# Antibody substitutions against an acidic face of a PadR family regulator

The site on this PadR family transcriptional regulator from Bacillales posed a mixed chemical problem. Carboxylates on a loop, strands and a helix bordered a patch of leucine and isoleucine, so an antibody Fv had to cover nonpolar surface while accommodating nearby negative charge.

Target sequence: MNNKVALTESIYYILLSLEEPLHGYGIIQKINRLSNDRIDMAAGTLYGALNTLIKKEWIELVSENGPKGKKEYQITDIGIEVLQQEILRLKELVTNGDLYLRGELY

Starting Fv: VH: QVQLQESGPGLVKPSETLSLTCTVSGGSLFFFYFSWVRQPPGKGLEWIGYIKYNGKTSYNPSLKSRLTISVDMSKSQFSLTLSSATAADTAVYYCAREKRKNGTLILAYWGQGTLVTVSS VL: DIVMTQSPLSLPVTPGEPASISCRSSQSLLNSYGRISLAWYLQKPGQSPQLLIYLASKRASGVPDRFSGSGSGTDFTLKISRVEAEDVGVYYCMQTVQDPFTFGQGTRLEIK

Here is the predicted structure of the unmutated complex.
Amino acid sequence: MNNKVALTESIYYILLSLEEPLHGYGIIQKINRLSNDRIDMAAGTLYGALNTLIKKEWIELVSENGPKGKKEYQITDIGIEVLQQEILRLKELVTNGDLYLRGELY
Amino acid sequence: QVQLQESGPGLVKPSETLSLTCTVSGGSLFFFYFSWVRQPPGKGLEWIGYIKYNGKTSYNPSLKSRLTISVDMSKSQFSLTLSSATAADTAVYYCAREKRKNGTLILAYWGQGTLVTVSS
Amino acid sequence: DIVMTQSPLSLPVTPGEPASISCRSSQSLLNSYGRISLAWYLQKPGQSPQLLIYLASKRASGVPDRFSGSGSGTDFTLKISRVEAEDVGVYYCMQTVQDPFTFGQGTRLEIK
């Protein structure tokens, strides 16, 4: 049963960082920049998540011998759909939160 | 599934601007590349250019000086304009969305095509 | 520009027999990730092109296994092990390793 389970922040940022092919350390660096230094993901955590995402077919291994001989990964069409649905979910959350802050939610 | 549909005037006068729109439904534009391809009657396929969801483009050099491709994410549309049209621009125009596989761009989803005739 | 040259340009075939179409590129289609950026399309009469083969040898979803692609470097082949009436149309190879993307001239497959 496919369900629309919220993504962890780590999974969200991994998917977002893989528009173009990127190796593991590059992913860590990109997540750090996107989060304004808030997220510093350990390599073991990253590679465990990458394995899971490959099994779900949300990302794929593009090359085992990319630039400098490193494995590179990229988001798939399935992963893009998942990411798009998560963005829509987050927009709903932000919209409703803002309505409560202004006192306008019905 | 993702569907693409071309629309625009079927007849364009010489020296005027050819203008087409592709409407994307049943799928996301996010992260994807979108191409225009044309086919003069009885002839082969010619790639015109692509646009990425974020507005970045690549144009066929043979058309670049007259060509603009644009995207409107709010309408799920991307568009083609080709200025100073001539009879050589008479063709069936297709829009297509790429499929990503192993670091390559593959035109997996195509519209039905629309004939544009450039004639007095 | 990478020139893509197909042969033959016209291919009459008796139903049930094999067919083979050649595509040659003016330079290597190997991309920076070690993949061959070559695809094959079929345009049936009155229809849009449809993807058959990508990465030189991978069948697109729903494509019968009588279609196969092979090749490397600059020399590529599409084979149909047993031609059926629904295979009639024009076959195009296309490279996407380098802008501008380019197609071969097309091979018209017809039933004798």

All structures and effects on binding were computational predictions, not measurements. Numbering is sequential along each chain; H: and L: mark the heavy and light chains, and target residues have no prefix.

Initially, CDR-H1 phenylalanines lay against the helix bearing I80, L83 and I87. Salt bridges joined H:K52 to E19 and E20, H:R97 to D77, and H:K101 to E60, while CDR-L1 met P21, V62 and S63. Each candidate was made from, and compared with, the best design so far, termed the working design.

## H:F32Y

With H:F32Y, predicted binding went up. The CDR-H1 ring still packed against D77 and I80, and the tyrosine added a hydrogen bond to D77. Elsewhere, the H:G103 backbone bonded to Q74 and the H:R97 salt bridge disappeared. A hydroxyl plausibly suited this boundary between acidic and nonpolar surface. The substitution was carried forward.

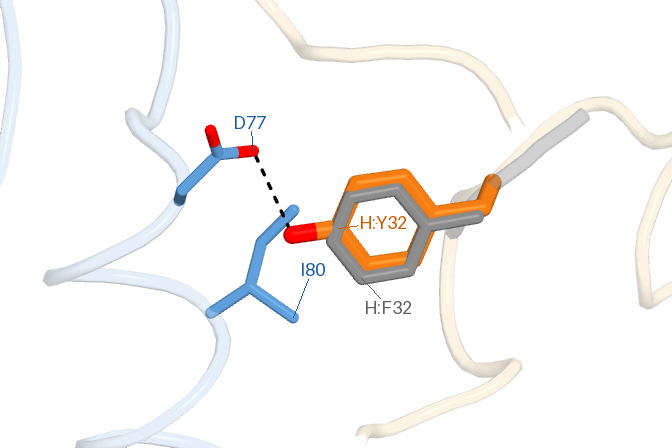
H:F32Y beside D77 and I80, with the old side chain gray, the new one orange and target residues blue. In every panel, a dashed line is a polar contact in that particular model; the text counts only contacts that most of the models share.

## H:Y32H

Judged against the working design, H:Y32H conferred diminished predicted binding. Histidine only grazed D77 and I80, probably being too short to replace tyrosine's hydrogen bond and packing. The H:R97 salt bridge returned, but other CDR-H3 bonds to D77, E60 and Q74 were lost.

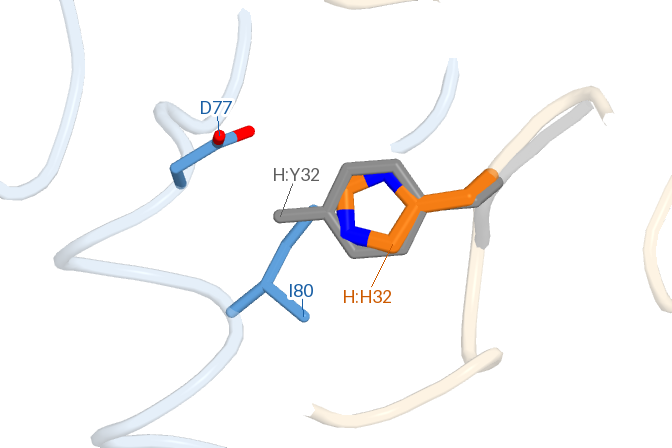
H:Y32H with target residues D77 and I80.

## H:K101R

Engineered into the working design, H:K101R preserved modelled binding. Either cation at this CDR-H3 position formed a salt bridge with the strand residue E60, suggesting that charge mattered more than shape. Lysine was retained.

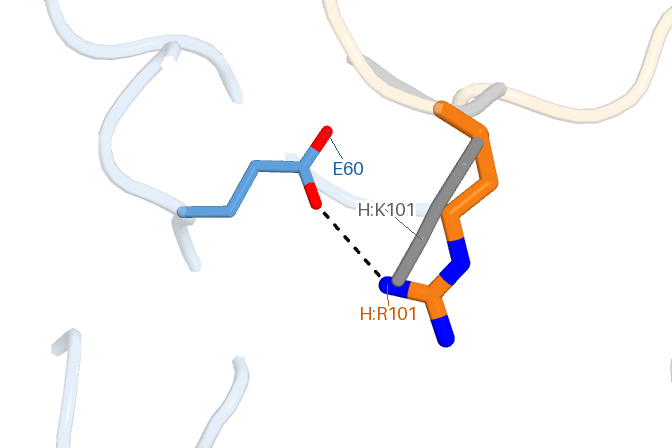
H:K101R with target residue E60.

## H:Y32V/L:S32N

Predicted binding fell sharply with H:Y32V/L:S32N. Valine lacked the hydrogen bond and scarcely reached D77 and I80, and H:F30 lost its packing on L83. In CDR-L1, asparagine brushed P67, where serine had made no stable contact. Removing the tyrosine was a likely cause, although the pair was not separated.

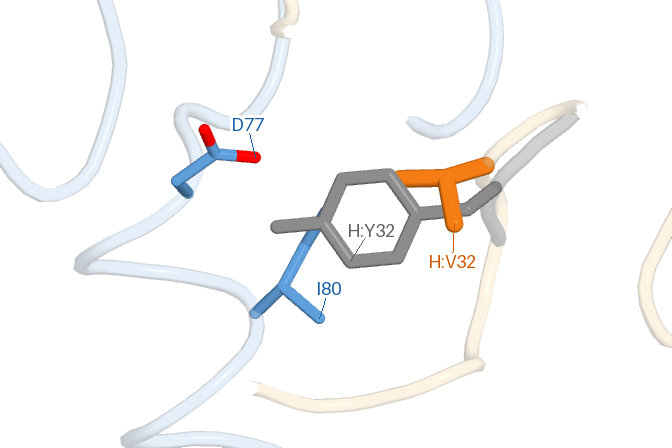
H:Y32V with target residues D77 and I80.

## H:S28W/H:F31G

Relative to the working design, H:S28W/H:F31G conferred greatly diminished predicted binding, and no reliable complex was obtained. H:S28 had only skimmed I80 and Q84, whereas H:F31 had packed against L16, E19, I75, I80 and L83. Losing that ring seemed the likelier cause, but this candidate could not exclude an effect of tryptophan.

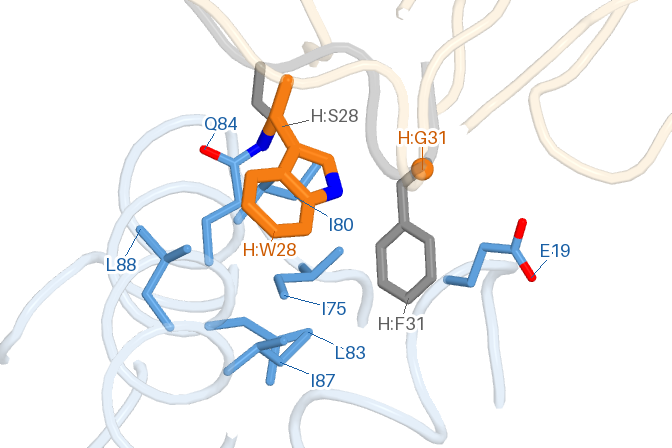
H:S28W/H:F31G with target residues including E19, I75, I80, L83 and Q84.

## H:N54D

Introducing H:N54D loosened modelled binding. The neutral CDR-H2 asparagine had made only glancing contact with E19. Aspartate, nearly identical in size, put a negative charge close to that glutamate and presumably repelled it.

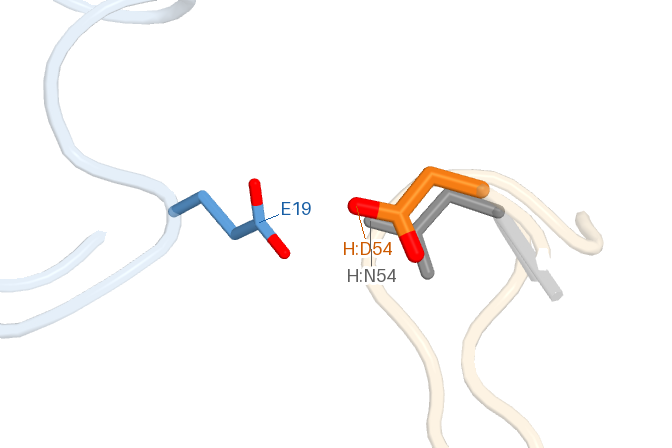
H:N54D with target residue E19.

## H:R100S

With H:R100S, predicted binding went down. The CDR-H3 arginine had hydrogen-bonded to the E19 backbone, packed on Q74 and T76, and bonded to D77 through its own backbone. Serine bonded to E20 instead, and H:K52 lost its salt bridge there. The short side chain apparently could not span the same surface.

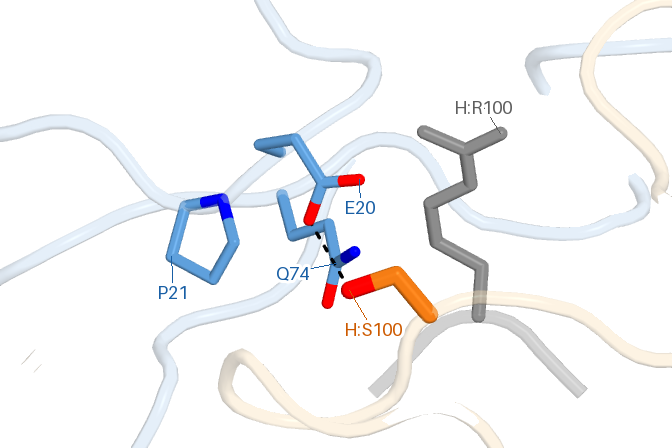
H:R100S near E20, P21 and Q74, with the old binder superposed on the new pose.

## H:Y32I/L:Y33E

Compared with the working design, H:Y32I/L:Y33E conferred weaker predicted binding. Isoleucine made no persistent target contact. L:Y33 had packed against P21, S63 and E72; glutamate kept only P21 and brought like charge near E20, which exchanged H:K52 for H:R100 as its salt-bridge partner. Lost packing and repulsion could both have contributed.

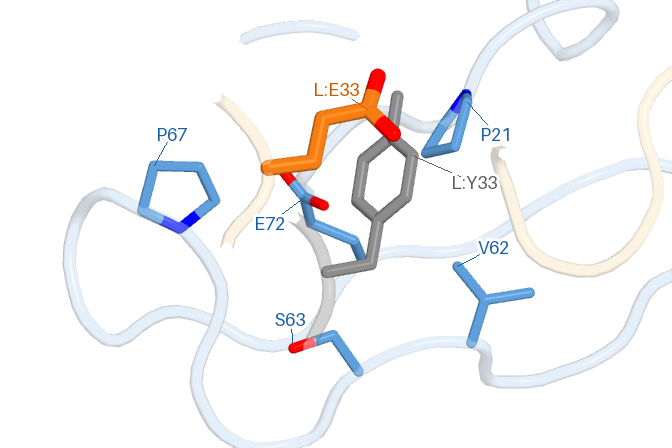
L:Y33E with target residues P21, V62, S63, P67 and E72.

## L:R35H

Engineered into the working design, L:R35H tightened modelled binding and was carried forward. Histidine, like arginine, hydrogen-bonded from CDR-L1 to the V62 backbone, a partner that requires no positive charge. The H:G103 bond to Q74 was lost, and the contacts did not explain the gain.

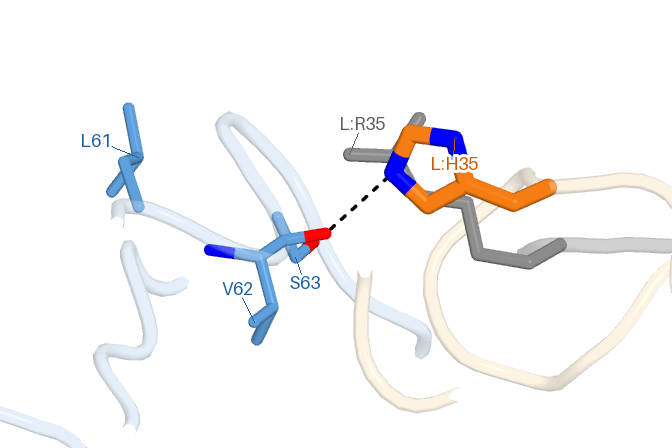
L:R35H with target residues L61, V62 and S63.

## H:Y32W/L:S32G

Predicted binding dropped steeply with H:Y32W/L:S32G. Tryptophan still packed against D77 and I80 but lacked the hydrogen bond to D77. Glycine lay marginally against P67, which L:Y33 now also contacted. Aromatic bulk may have been insufficient without the hydroxyl, though greater CDR-L1 flexibility could have shared the blame.

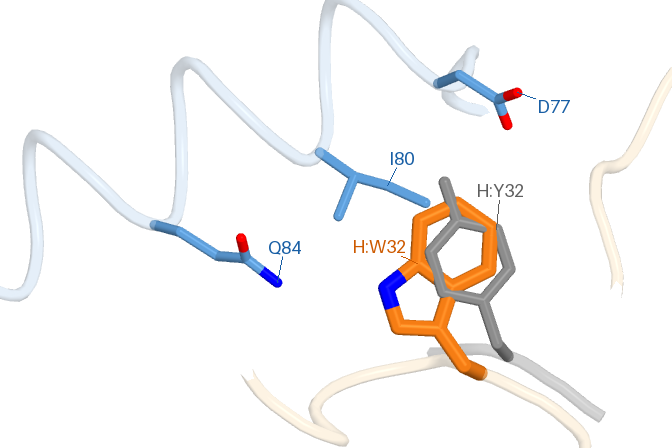
H:Y32W with target residues D77, I80 and Q84.

## H:F30I/H:N102L

Judged against the working design, H:F30I/H:N102L conferred improved predicted binding. Phenylalanine had covered L83 and I87, whereas isoleucine lay against I80, L83 and Q84, and H:S28 shifted its hydrogen bond from Q84 to E81. H:L102 kept the backbone bond that asparagine had made to E60. The branched isoleucine may have fitted the helix better, but neither substitution was tested alone. Both were carried forward.

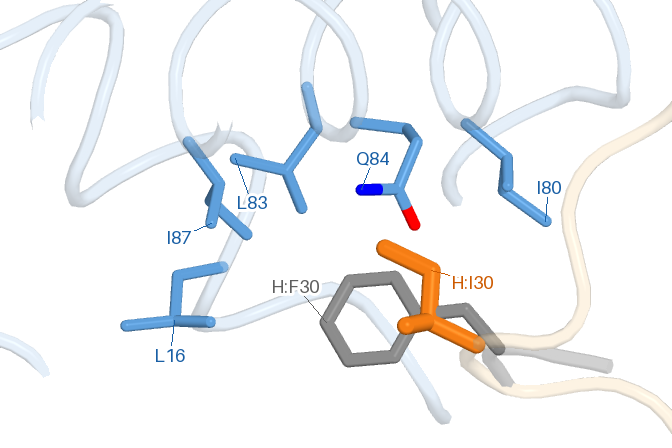
H:F30I with target residues L16, I80, L83, Q84 and I87.

## H:K99S

Introducing H:K99S preserved modelled binding. The CDR-H3 lysine had hardly contacted D77, and serine hydrogen-bonded to it. The H:K101 salt bridge to E60 was lost, perhaps offsetting the new bond. The substitution was not adopted.

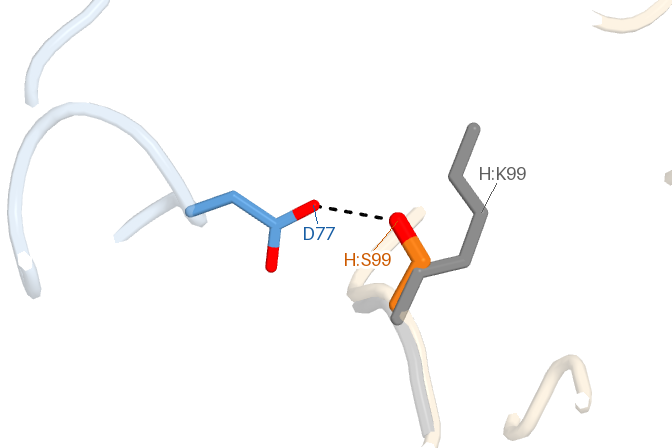
H:K99S with target residue D77.

## H:R100N

With H:R100N, predicted binding declined. A backbone hydrogen bond to Q74 replaced arginine's bonds to E19 and D77 and its packing on I80. As with serine, H:Y32 lost packing on D77 and H:K52 lost E20, suggesting that the long cation also helped to position other contacts.

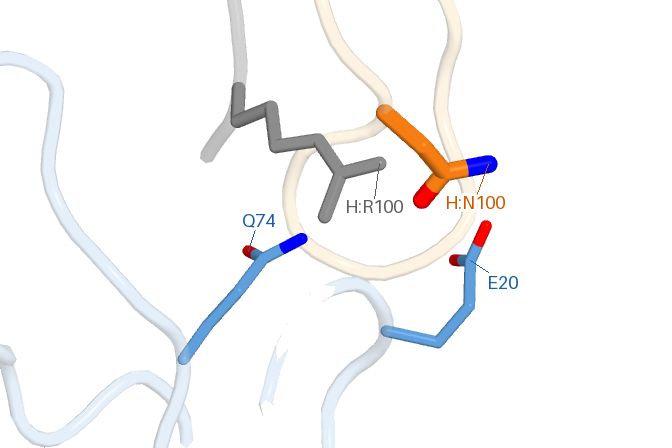
H:R100N near E20 and Q74, with the old binder superposed on the new pose.

## H:F31G

Relative to the working design, H:F31G alone conferred greatly diminished predicted binding, again without a dependable pose. Glycine left nothing to occupy the largely nonpolar patch of L16, I75, I80 and L83. This supported a role for the phenylalanine as an anchor, although glycine might also have destabilized the loop.

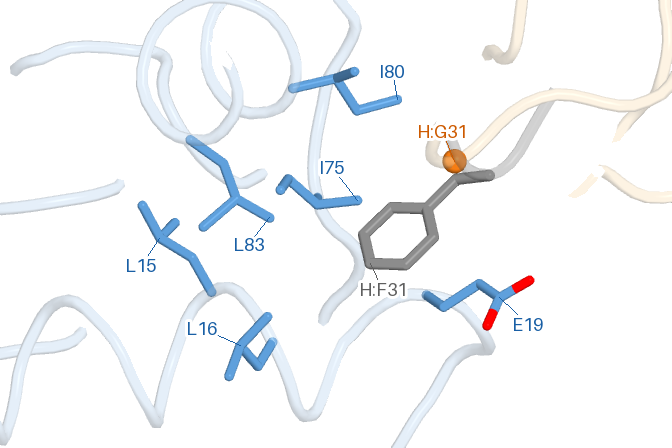
H:F31G with target residues L15, L16, E19, I75, I80 and L83.

## L:S32K

Placed in the working design, L:S32K left modelled binding about the same and was not kept. Neither serine nor lysine contacted the target consistently, so the added charge evidently found no acidic partner.

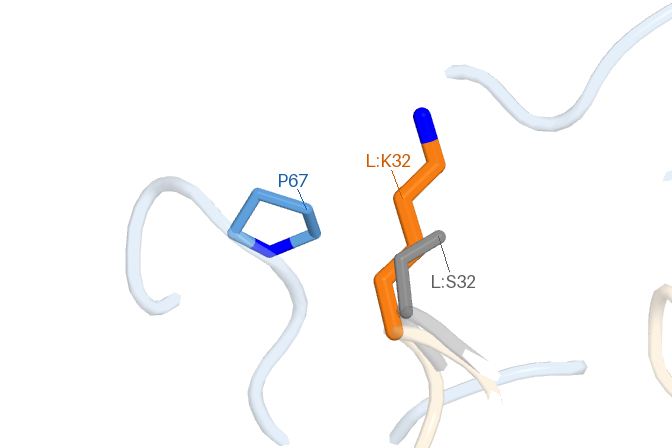
L:S32K with target residue P67.

## H:S28F/H:R100Q

Predicted binding fell markedly with H:S28F/H:R100Q. Phenylalanine packed against the polar E81, Q84 and Q85 but gave up serine's hydrogen bond to E81. Glutamine bonded to Q74 in place of arginine's contacts with E19, D77 and I80. The loss agreed with the other arginine replacements, while the contribution of H:S28F remained unresolved.

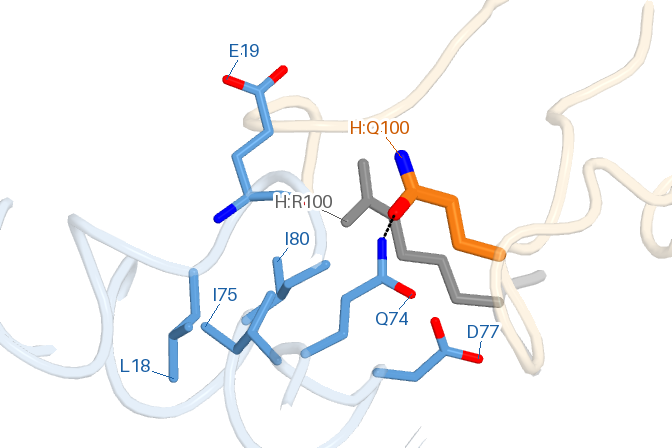
H:R100Q with target residues L18, E19, Q74, I75, D77 and I80.

## L:Y33V

Judged against the working design, L:Y33V conferred no appreciable change in predicted binding. Tyrosine had packed against P21 and V62; valine met P21 and S63, and the H:G103 bond to Q74 returned. Modest nonpolar contact appeared sufficient here. Tyrosine was retained.

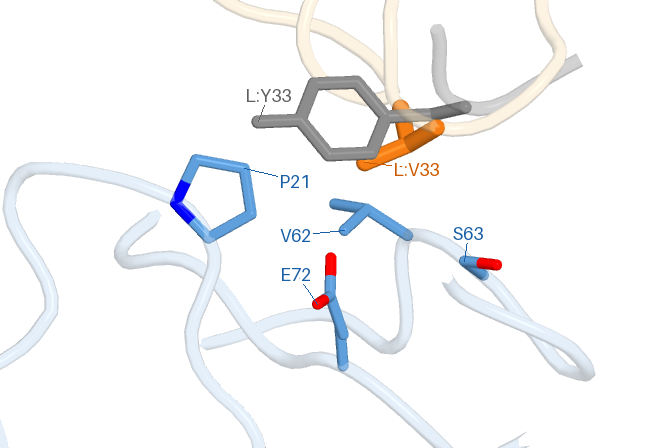
L:Y33V with target residues P21, V62, S63 and E72.

## The final design and the preferences of the site

The best design combined H:F30I, H:F32Y, H:N102L and L:R35H. Its interface was modelled with confidence, and its predicted binding was far better than that of the starting Fv.

Final Fv: VH: QVQLQESGPGLVKPSETLSLTCTVSGGSLIFYYFSWVRQPPGKGLEWIGYIKYNGKTSYNPSLKSRLTISVDMSKSQFSLTLSSATAADTAVYYCAREKRKLGTLILAYWGQGTLVTVSS VL: DIVMTQSPLSLPVTPGEPASISCRSSQSLLNSYGHISLAWYLQKPGQSPQLLIYLASKRASGVPDRFSGSGSGTDFTLKISRVEAEDVGVYYCMQTVQDPFTFGQGTRLEIK

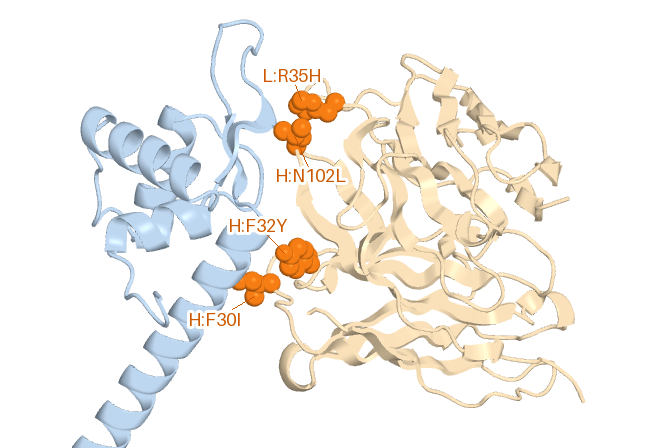
The final complex, with the target pale blue, the binder pale orange and side chains differing from the start as orange spheres.

The predictions favored an interface carried by CDR-H1 and CDR-H3. It relied on phenylalanine at H:31 against L16, I75, I80 and L83, tyrosine at H:32 to pack on I80 and hydrogen-bond to D77, and the long, cationic arginine at H:100 to reach the E19 backbone. Isoleucine at H:30 and leucine at H:102 were favored as a pair.

Around this core, H:K52 paired with E19 and E20, either lysine or arginine served at H:101 opposite E60, and histidine was preferred at L:35 beside the V62 backbone. L:33 accepted tyrosine or valine against P21. The predictions argued against removing the H:31 ring, replacing the H:32 tyrosine, putting shorter neutral residues at H:100, and placing carboxylates near E19 or, less certainly, E20.